Biochemist: The target is the 23S rRNA (guanosine(2251)-2'-O)-methyltransferase RlmB from an Acidobacteriota bacterium.

Target sequence: MAILYGIHAVLEALKAHPERIERVCIERGRKDARVREILDLARLGRIPVSMEETSWLDRRAGGRRHQGVLCYAAEMSTFGVDEILQQAKSPGLLVVLDGIEDPQNVGAILRSAEAAGADGVFMPQRRSSGLGAAVVKASAGAASHVKVARVPNLARLFDSLKAAGFWVAGLDAAADRRIWEIDLTEPLALVLGGEGSGLGRLVKEKCDFLASLPIRGNVGSYNVSAAAGMALYEVLRQRSSRARQ

Starting minibinder sequence: MEIRAYAQKEDDEIRAPVVIRDDDGTQLLRIRFRDSRFDVFLPDGTYYPDGREYSNENGDRSVRAEDNRLYVRIDDDRFRLEFDGNEVTLYR

Predicted complex (target, then binder):
Amino acid sequence: MAILYGIHAVLEALKAHPERIERVCIERGRKDARVREILDLARLGRIPVSMEETSWLDRRAGGRRHQGVLCYAAEMSTFGVDEILQQAKSPGLLVVLDGIEDPQNVGAILRSAEAAGADGVFMPQRRSSGLGAAVVKASAGAASHVKVARVPNLARLFDSLKAAGFWVAGLDAAADRRIWEIDLTEPLALVLGGEGSGLGRLVKEKCDFLASLPIRGNVGSYNVSAAAGMALYEVLRQRSSRARQ
Amino acid sequence: MEIRAYAQKEDDEIRAPVVIRDDDGTQLLRIRFRDSRFDVFLPDGTYYPDGREYSNENGDRSVRAEDNRLYVRIDDDRFRLEFDGNEVTLYR
């Protein structure tokens, strides 16, 4: 059972999967128009609503910002590797997270992956974020749409992806080729590494190619969720150009 | 016939994804080259991993790797890709 908190996360969950919402909890006396929209959607879907004191919501949210709203929902479903691959579009698009543990970054990447039409997102069971409320909130509703698999071993995952016909491309600041110099129109698994450590050595070995984004600033790196968004955009750009040909 | 190939040398290992399409854009072969060895992907999804030689049942498609060279046959067309660091050269 997951707790979603905050106006946006609850609103998107009610729109996407109202059947998964068991109860909505609203702060007494709240008159915000967006909270009213949540109330209306819950009542339309015949979802129980409880009006709670602020202190009750504070305790349930565990110090997180709830904006006067939370809900209880079925936990975010996870998928099997084969299940995702069988359902992948042609050409498929996958995202793999290597050592990304910050729920804000994971949620933002899920948001970008959903927007790009990715068929699935993979992350290791260890040294990664859990799929709890923080990720769901940061994903701005995308967690209800995108398929996620947690895998015990990324190296074994890459073998499966390659056998399924996917190129495995790692995003690496040190790579000689820019992302736009690489053909991203074939079935693709885009691999993203943690900001401090980058891609693990074994992960780099398993990649078919590495690509970089240009950096002109002094900091020397992008936030990983921003880098993911830029790389996913280039995938879509190339695929749109090939479809016209 | 369109041949797309990109070579990248990483840790003294040359990696080169290769895609071969006909004039209509239909994929004929896809090859993942990695230092004298390769994987082949057929349009029907069949996958042949980690070889130095590949030939289909009819003998009209073949791939052979030797050192930094990839020899490909598709029907009557024969060509060689030669990889040198990040460079790729096509020979007919």

Structural biologist: All the structures and binding effects we discuss come from computation, not measurement.

Biochemist: The first candidate is Phe41Trp. The binder's Phe41, on strand 4, rests against target Gly165. Might this variant be expected to bind more poorly?

Structural biologist: Yes, poorer binding is expected, so the starting design remains the incumbent. No reliable binding position emerges. Perhaps the larger ring is hard to accommodate in these surroundings.

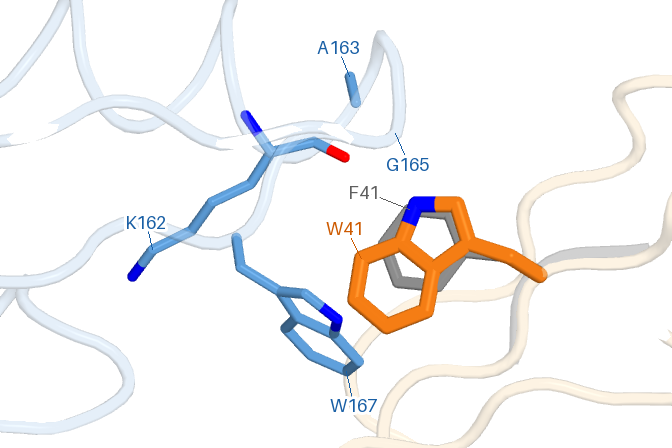
Phe41Trp laid onto the earlier design's pose, with the old side chain gray, the new one orange, and target Lys162, Ala163, Gly165 and Trp167 blue. Here and below, any dashes link polar atoms that lie close in one sampled model; the text follows the consensus of the predictions, so the two can differ.

Biochemist: Asp39Ser+Phe41Trp pairs that replacement with one at its strand neighbor Asp39, which has no consistent target contact. Would you keep it or drop it?

Structural biologist: Keep it; predicted binding improves, making this the incumbent. Trp41 lies against target Gly165 and hydrogen-bonds to the Ala163 backbone, which phenylalanine's ring cannot do. Ser39 makes no lasting contact, yet it turns the tryptophan variant from a loss into a gain, possibly by giving the ring room to settle.

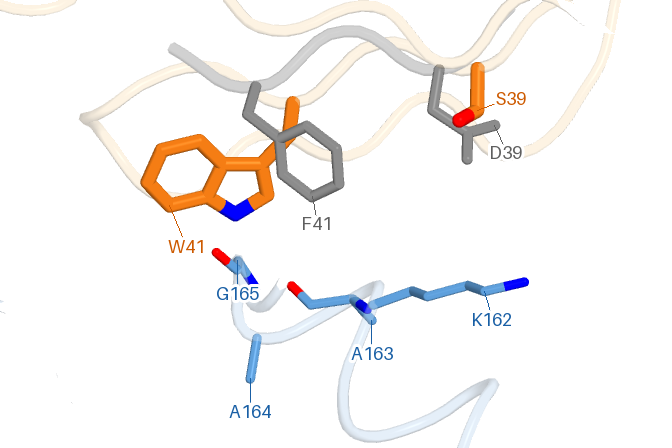
Asp39Ser+Phe41Trp, with target Lys162, Ala163, Ala164 and Gly165.

Biochemist: On binder strand 2, Arg15 hydrogen-bonds to the backbone of target Lys204 and Cys207 and leans on Glu205. The binder's Arg21 forms a salt bridge with target Glu186, near the like-charged Arg242. Is binding lost with Arg15Tyr+Arg21Lys?

Structural biologist: Yes, predicted binding declines sharply, and no convincing complex forms. Tyrosine probably cannot reproduce arginine's backbone bonds, and lysine has less reach, but I can't divide the blame between them.

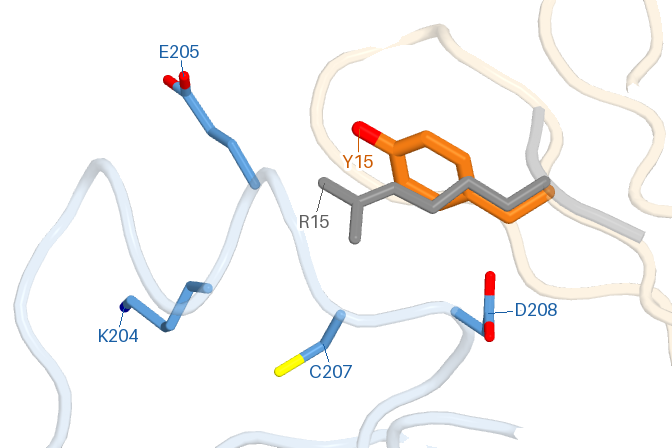
Arg15Tyr, with target Lys204, Glu205, Cys207 and Asp208.

Biochemist: Arg30, on binder strand 3, bonds to the target's Gly165 backbone and lies against Trp167. Tyr47, on binder strand 5, touches target Lys162 and Ala163. If I drop Arg30Tyr+Tyr47Arg from the panel, would I miss a better binder?

Structural biologist: No, it should bind about the same, so the incumbent stays. The binder shifts position. Tyr30 meets target Lys162 and hydrogen-bonds to Asp208, while Arg47 pairs with target Asp159 but approaches the positive Lys206. Elsewhere, binder Arg4 and Tyr6 gain contacts as Arg15, Pro17 and Val19 lose some packing. The gains and losses seem to cancel.

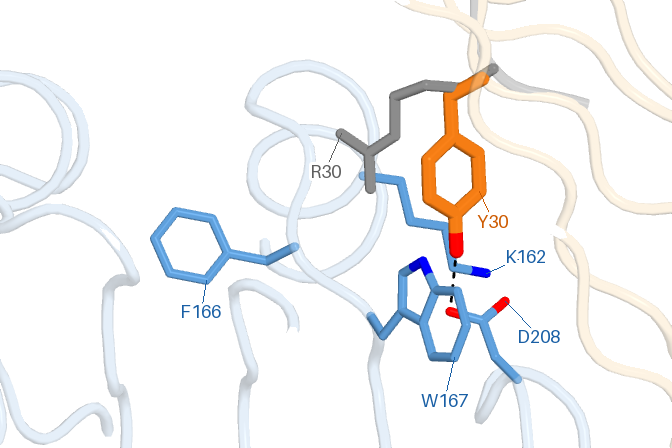
Arg30Tyr, with the old binder laid onto the new pose, and target Lys162, Phe166, Trp167 and Asp208.

Biochemist: Tyr47His changes only that binder tyrosine lying over target Lys162 and Ala163. Can you tell me whether it damages the interface?

Structural biologist: Yes, binding is predicted to suffer. His47 retains only the contact with target Ala163. Binder Trp41 moves its hydrogen bond from the target's Ala163 backbone to that of Lys162, and binder Gln27 loses a bond to target Glu186. The smaller ring may cover this helix less well.

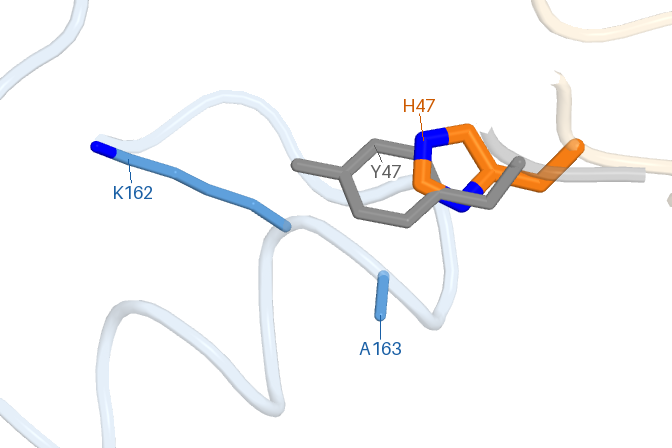
Tyr47His, with target Lys162 and Ala163.

Biochemist: Arg30Met replaces the binder arginine that meets target Trp167 and the Gly165 backbone. Does it improve binding, or is it a liability?

Structural biologist: It's a severe liability in the predictions, leaving the binder's placement uncertain. Methionine's side chain can pack but cannot donate a hydrogen bond. Arginine makes one here, as does tyrosine in the paired candidate, so a polar anchor probably matters.

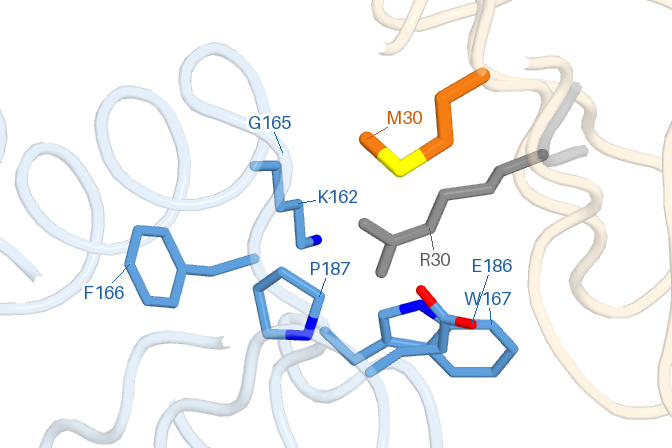
Arg30Met, with target Lys162, Gly165, Phe166, Trp167, Glu186 and Pro187.

Biochemist: Asn86, in a binder loop, hydrogen-bonds to target Asp176 and has a backbone hydrogen bond with Arg177. Might Asn86Asp be expected to bind more poorly?

Structural biologist: Yes, far poorer binding is expected, with no dependable docking arrangement. Aspartate has nearly the same shape, but it exchanges a hydrogen-bond donor for a negative charge, which target Asp176 likely repels.

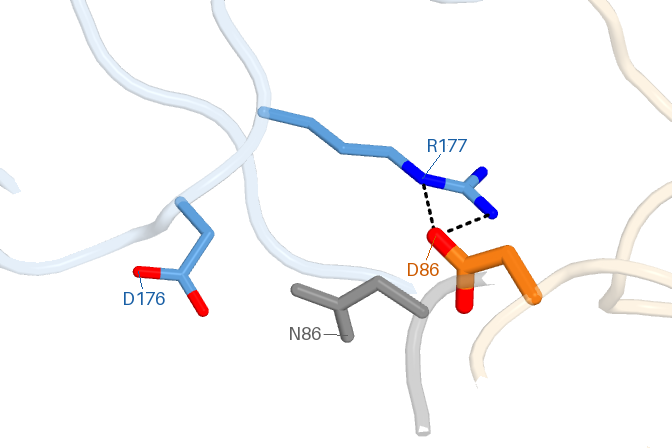
Asn86Asp, with target Asp176 and Arg177.

Biochemist: Ile31, on binder strand 3, only grazes target Trp167. Would you keep Ile31Tyr or drop it?

Structural biologist: Drop it; modelled binding suffers badly, and the complex is no longer well defined. So faint a contact doesn't explain that. A bulky ring might disturb the binder's own structure between Arg30 and Arg32.

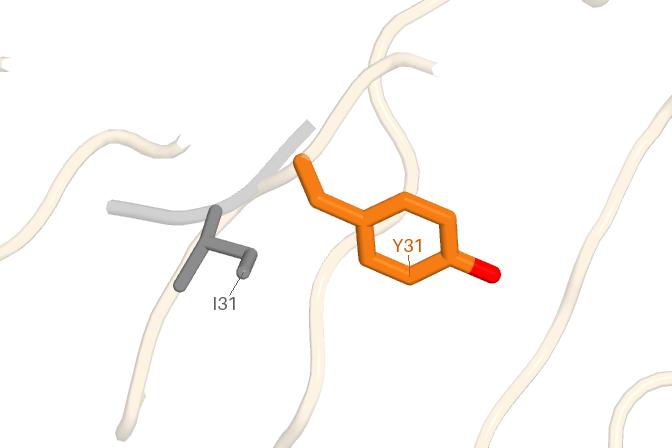
Ile31Tyr, with no target residue near enough to draw.

Biochemist: The binder's Arg32 lies against target Lys162, Trp167 and Asp208, bonding to the Phe166 backbone and forming a salt bridge with Asp208. Is binding lost with Arg32Tyr?

Structural biologist: Yes, a steep decline is predicted, without a trustworthy bound position. Arginine supplies reach, positive charge and hydrogen-bond donors together, and a rigid, neutral ring presumably cannot do all those jobs.

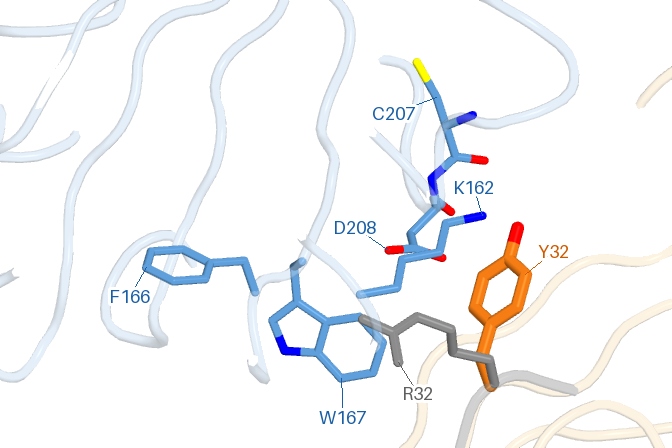
Arg32Tyr laid onto the earlier design's pose, with target Lys162, Phe166, Trp167, Cys207 and Asp208.

Biochemist: Further along that binder strand, Arg34 rests on target Glu205, pairing with its charge and bonding to its backbone. Would leaving out Arg34Lys mean missing a better binder?

Structural biologist: No, computed binding is about the same, and it isn't carried forward. Lys34 keeps the backbone bond, though the salt bridge goes and binder Arg15 and Val19 lose some packing. A long hydrogen-bond donor may be enough here.

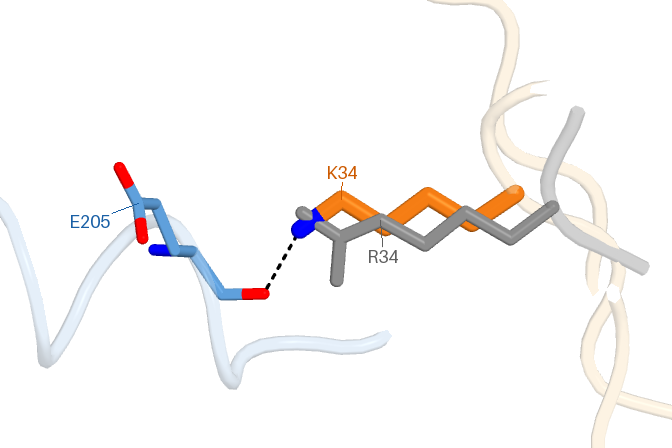
Arg34Lys, with target Glu205.

Biochemist: Glu10, on binder strand 1, sits against target Leu210. Can you tell me whether Glu10Ile damages the interface?

Structural biologist: No, it should benefit binding greatly, and it joins Ser39 and Trp41 in the new incumbent. Ile10 also contacts target Leu210, while binder Gln8 gains a hydrogen bond to target Asp176 and packing against Arg177. A hydrocarbon side chain likely suits leucine better than a carboxylate, which is costly to shield from water.

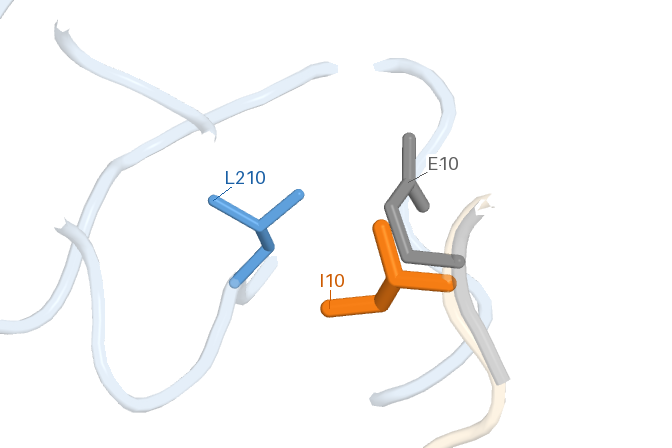
Glu10Ile, with target Leu210.

Biochemist: Binder Gln8 now bonds to target Asp176 and the Leu210 backbone, and leans on Arg177 and Leu210. Pro17, on binder strand 2, nestles against target Trp167 and Phe209. Does Gln8Lys+Pro17Tyr improve binding, or is it a liability?

Structural biologist: It's predicted to be a major liability, and the binder can't be placed with any certainty. Lysine lacks glutamine's ability to both donate and accept hydrogen bonds, and tyrosine may crowd the aromatic patch. Either or both could be responsible.

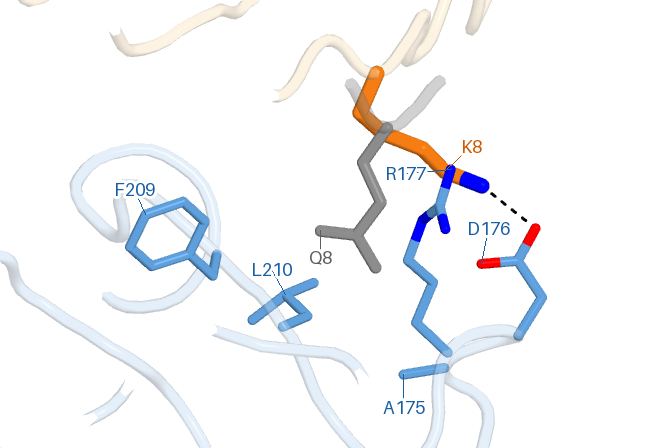
Gln8Lys, with target Ala175, Asp176, Arg177, Phe209 and Leu210.

Biochemist: Ala7, on binder strand 1, makes a backbone hydrogen bond with target Arg177. Might Ala7Ser be expected to bind more poorly?

Structural biologist: No; binding should be similar, so the incumbent keeps alanine. Ser7 only brushes target Arg177. Binder Arg34 gains a salt bridge to target Glu205, while binder Glu13 comes near that same negative charge. The added hydroxyl seems to find no useful partner.

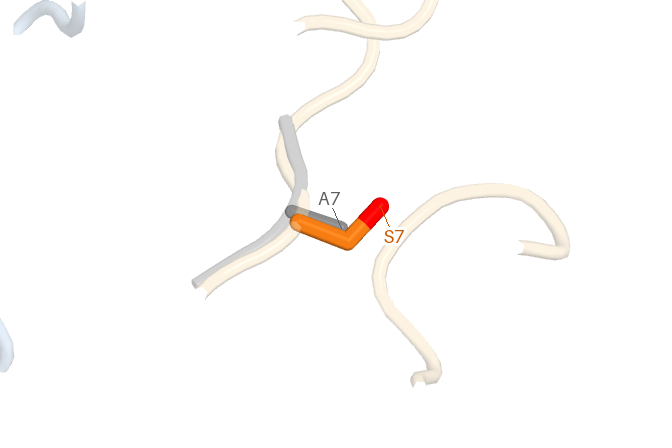
Ala7Ser, with no target residue close enough to show.

Biochemist: Ile10Thr returns to the binder position that rests on target Leu210. Would you keep it or drop it?

Structural biologist: Drop it; predicted binding suffers. Thr10 hardly reaches the leucine, and binder Gln8 loses its contacts with target Asp176 and Arg177, although binder Arg34 gains a salt bridge to target Glu205. Threonine is branched like isoleucine but smaller and polar. Taken with glutamate, that suggests this position needs nonpolar bulk.

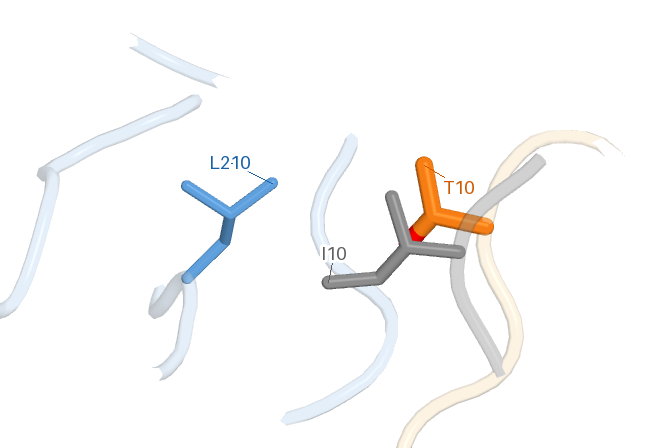
Ile10Thr, with target Leu210.

Biochemist: Gln27, in a binder loop, makes only glancing contact with target Glu186 in the incumbent. Is binding lost with Gln27Ala?

Structural biologist: No, a gain is predicted, and this becomes the incumbent. Ala27 also just skims Glu186. Binder Arg15 and Arg21 gain salt bridges to target Glu205 and Asp183 respectively, though binder Val19 leaves target Trp167 and binder Glu13 nears the like-charged Glu205. The benefit looks indirect, perhaps because a shorter side chain lets others settle.

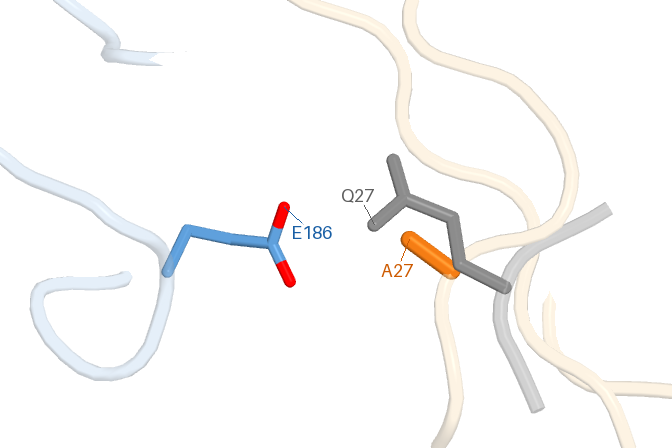
Gln27Ala, with target Glu186.

Biochemist: Which design comes out best overall?

Structural biologist: The one carrying Glu10Ile+Gln27Ala+Asp39Ser+Phe41Trp. It has a confidently modelled interface and is predicted to bind far better than the start.

Its sequence: MEIRAYAQKIDDEIRAPVVIRDDDGTALLRIRFRDSRFSVWLPDGTYYPDGREYSNENGDRSVRAEDNRLYVRIDDDRFRLEFDGNEVTLYR

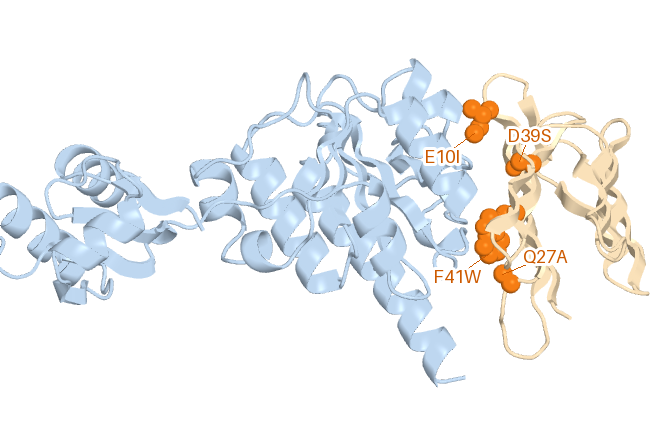
The whole final complex, with the target pale blue, the binder pale orange, and side chains that differ from the start as orange spheres.

Biochemist: So what does this target want from a binder?

Structural biologist: The predictions favor a sheet that combines nonpolar packing with long hydrogen-bond donors. For packing, they favor binder Ile10 on target Leu210, compact Pro17 on target Trp167 and Phe209, and Tyr47 over target Lys162 and Ala163. Binder Trp41 suits target Ala164 and Gly165 when Ser39 accompanies it, and small alanine is preferred to glutamine at binder position 27.

For polar contacts, they favor binder arginines at 15, 21, 30 and 32, facing the target's backbone and its acidic Asp183, Glu186, Glu205 and Asp208. Either arginine or lysine serves at binder position 34, and the binder's neutral amides Gln8 and Asn86 suit target Asp176.

They argue against a negative charge at binder position 86, a polar residue at 10, histidine at 47, tyrosine at 31 or 32, and giving up the hydrogen-bond donor at 30. Arg15Tyr+Arg21Lys and Gln8Lys+Pro17Tyr are also disfavored, though the evidence for those positions comes only from pairs.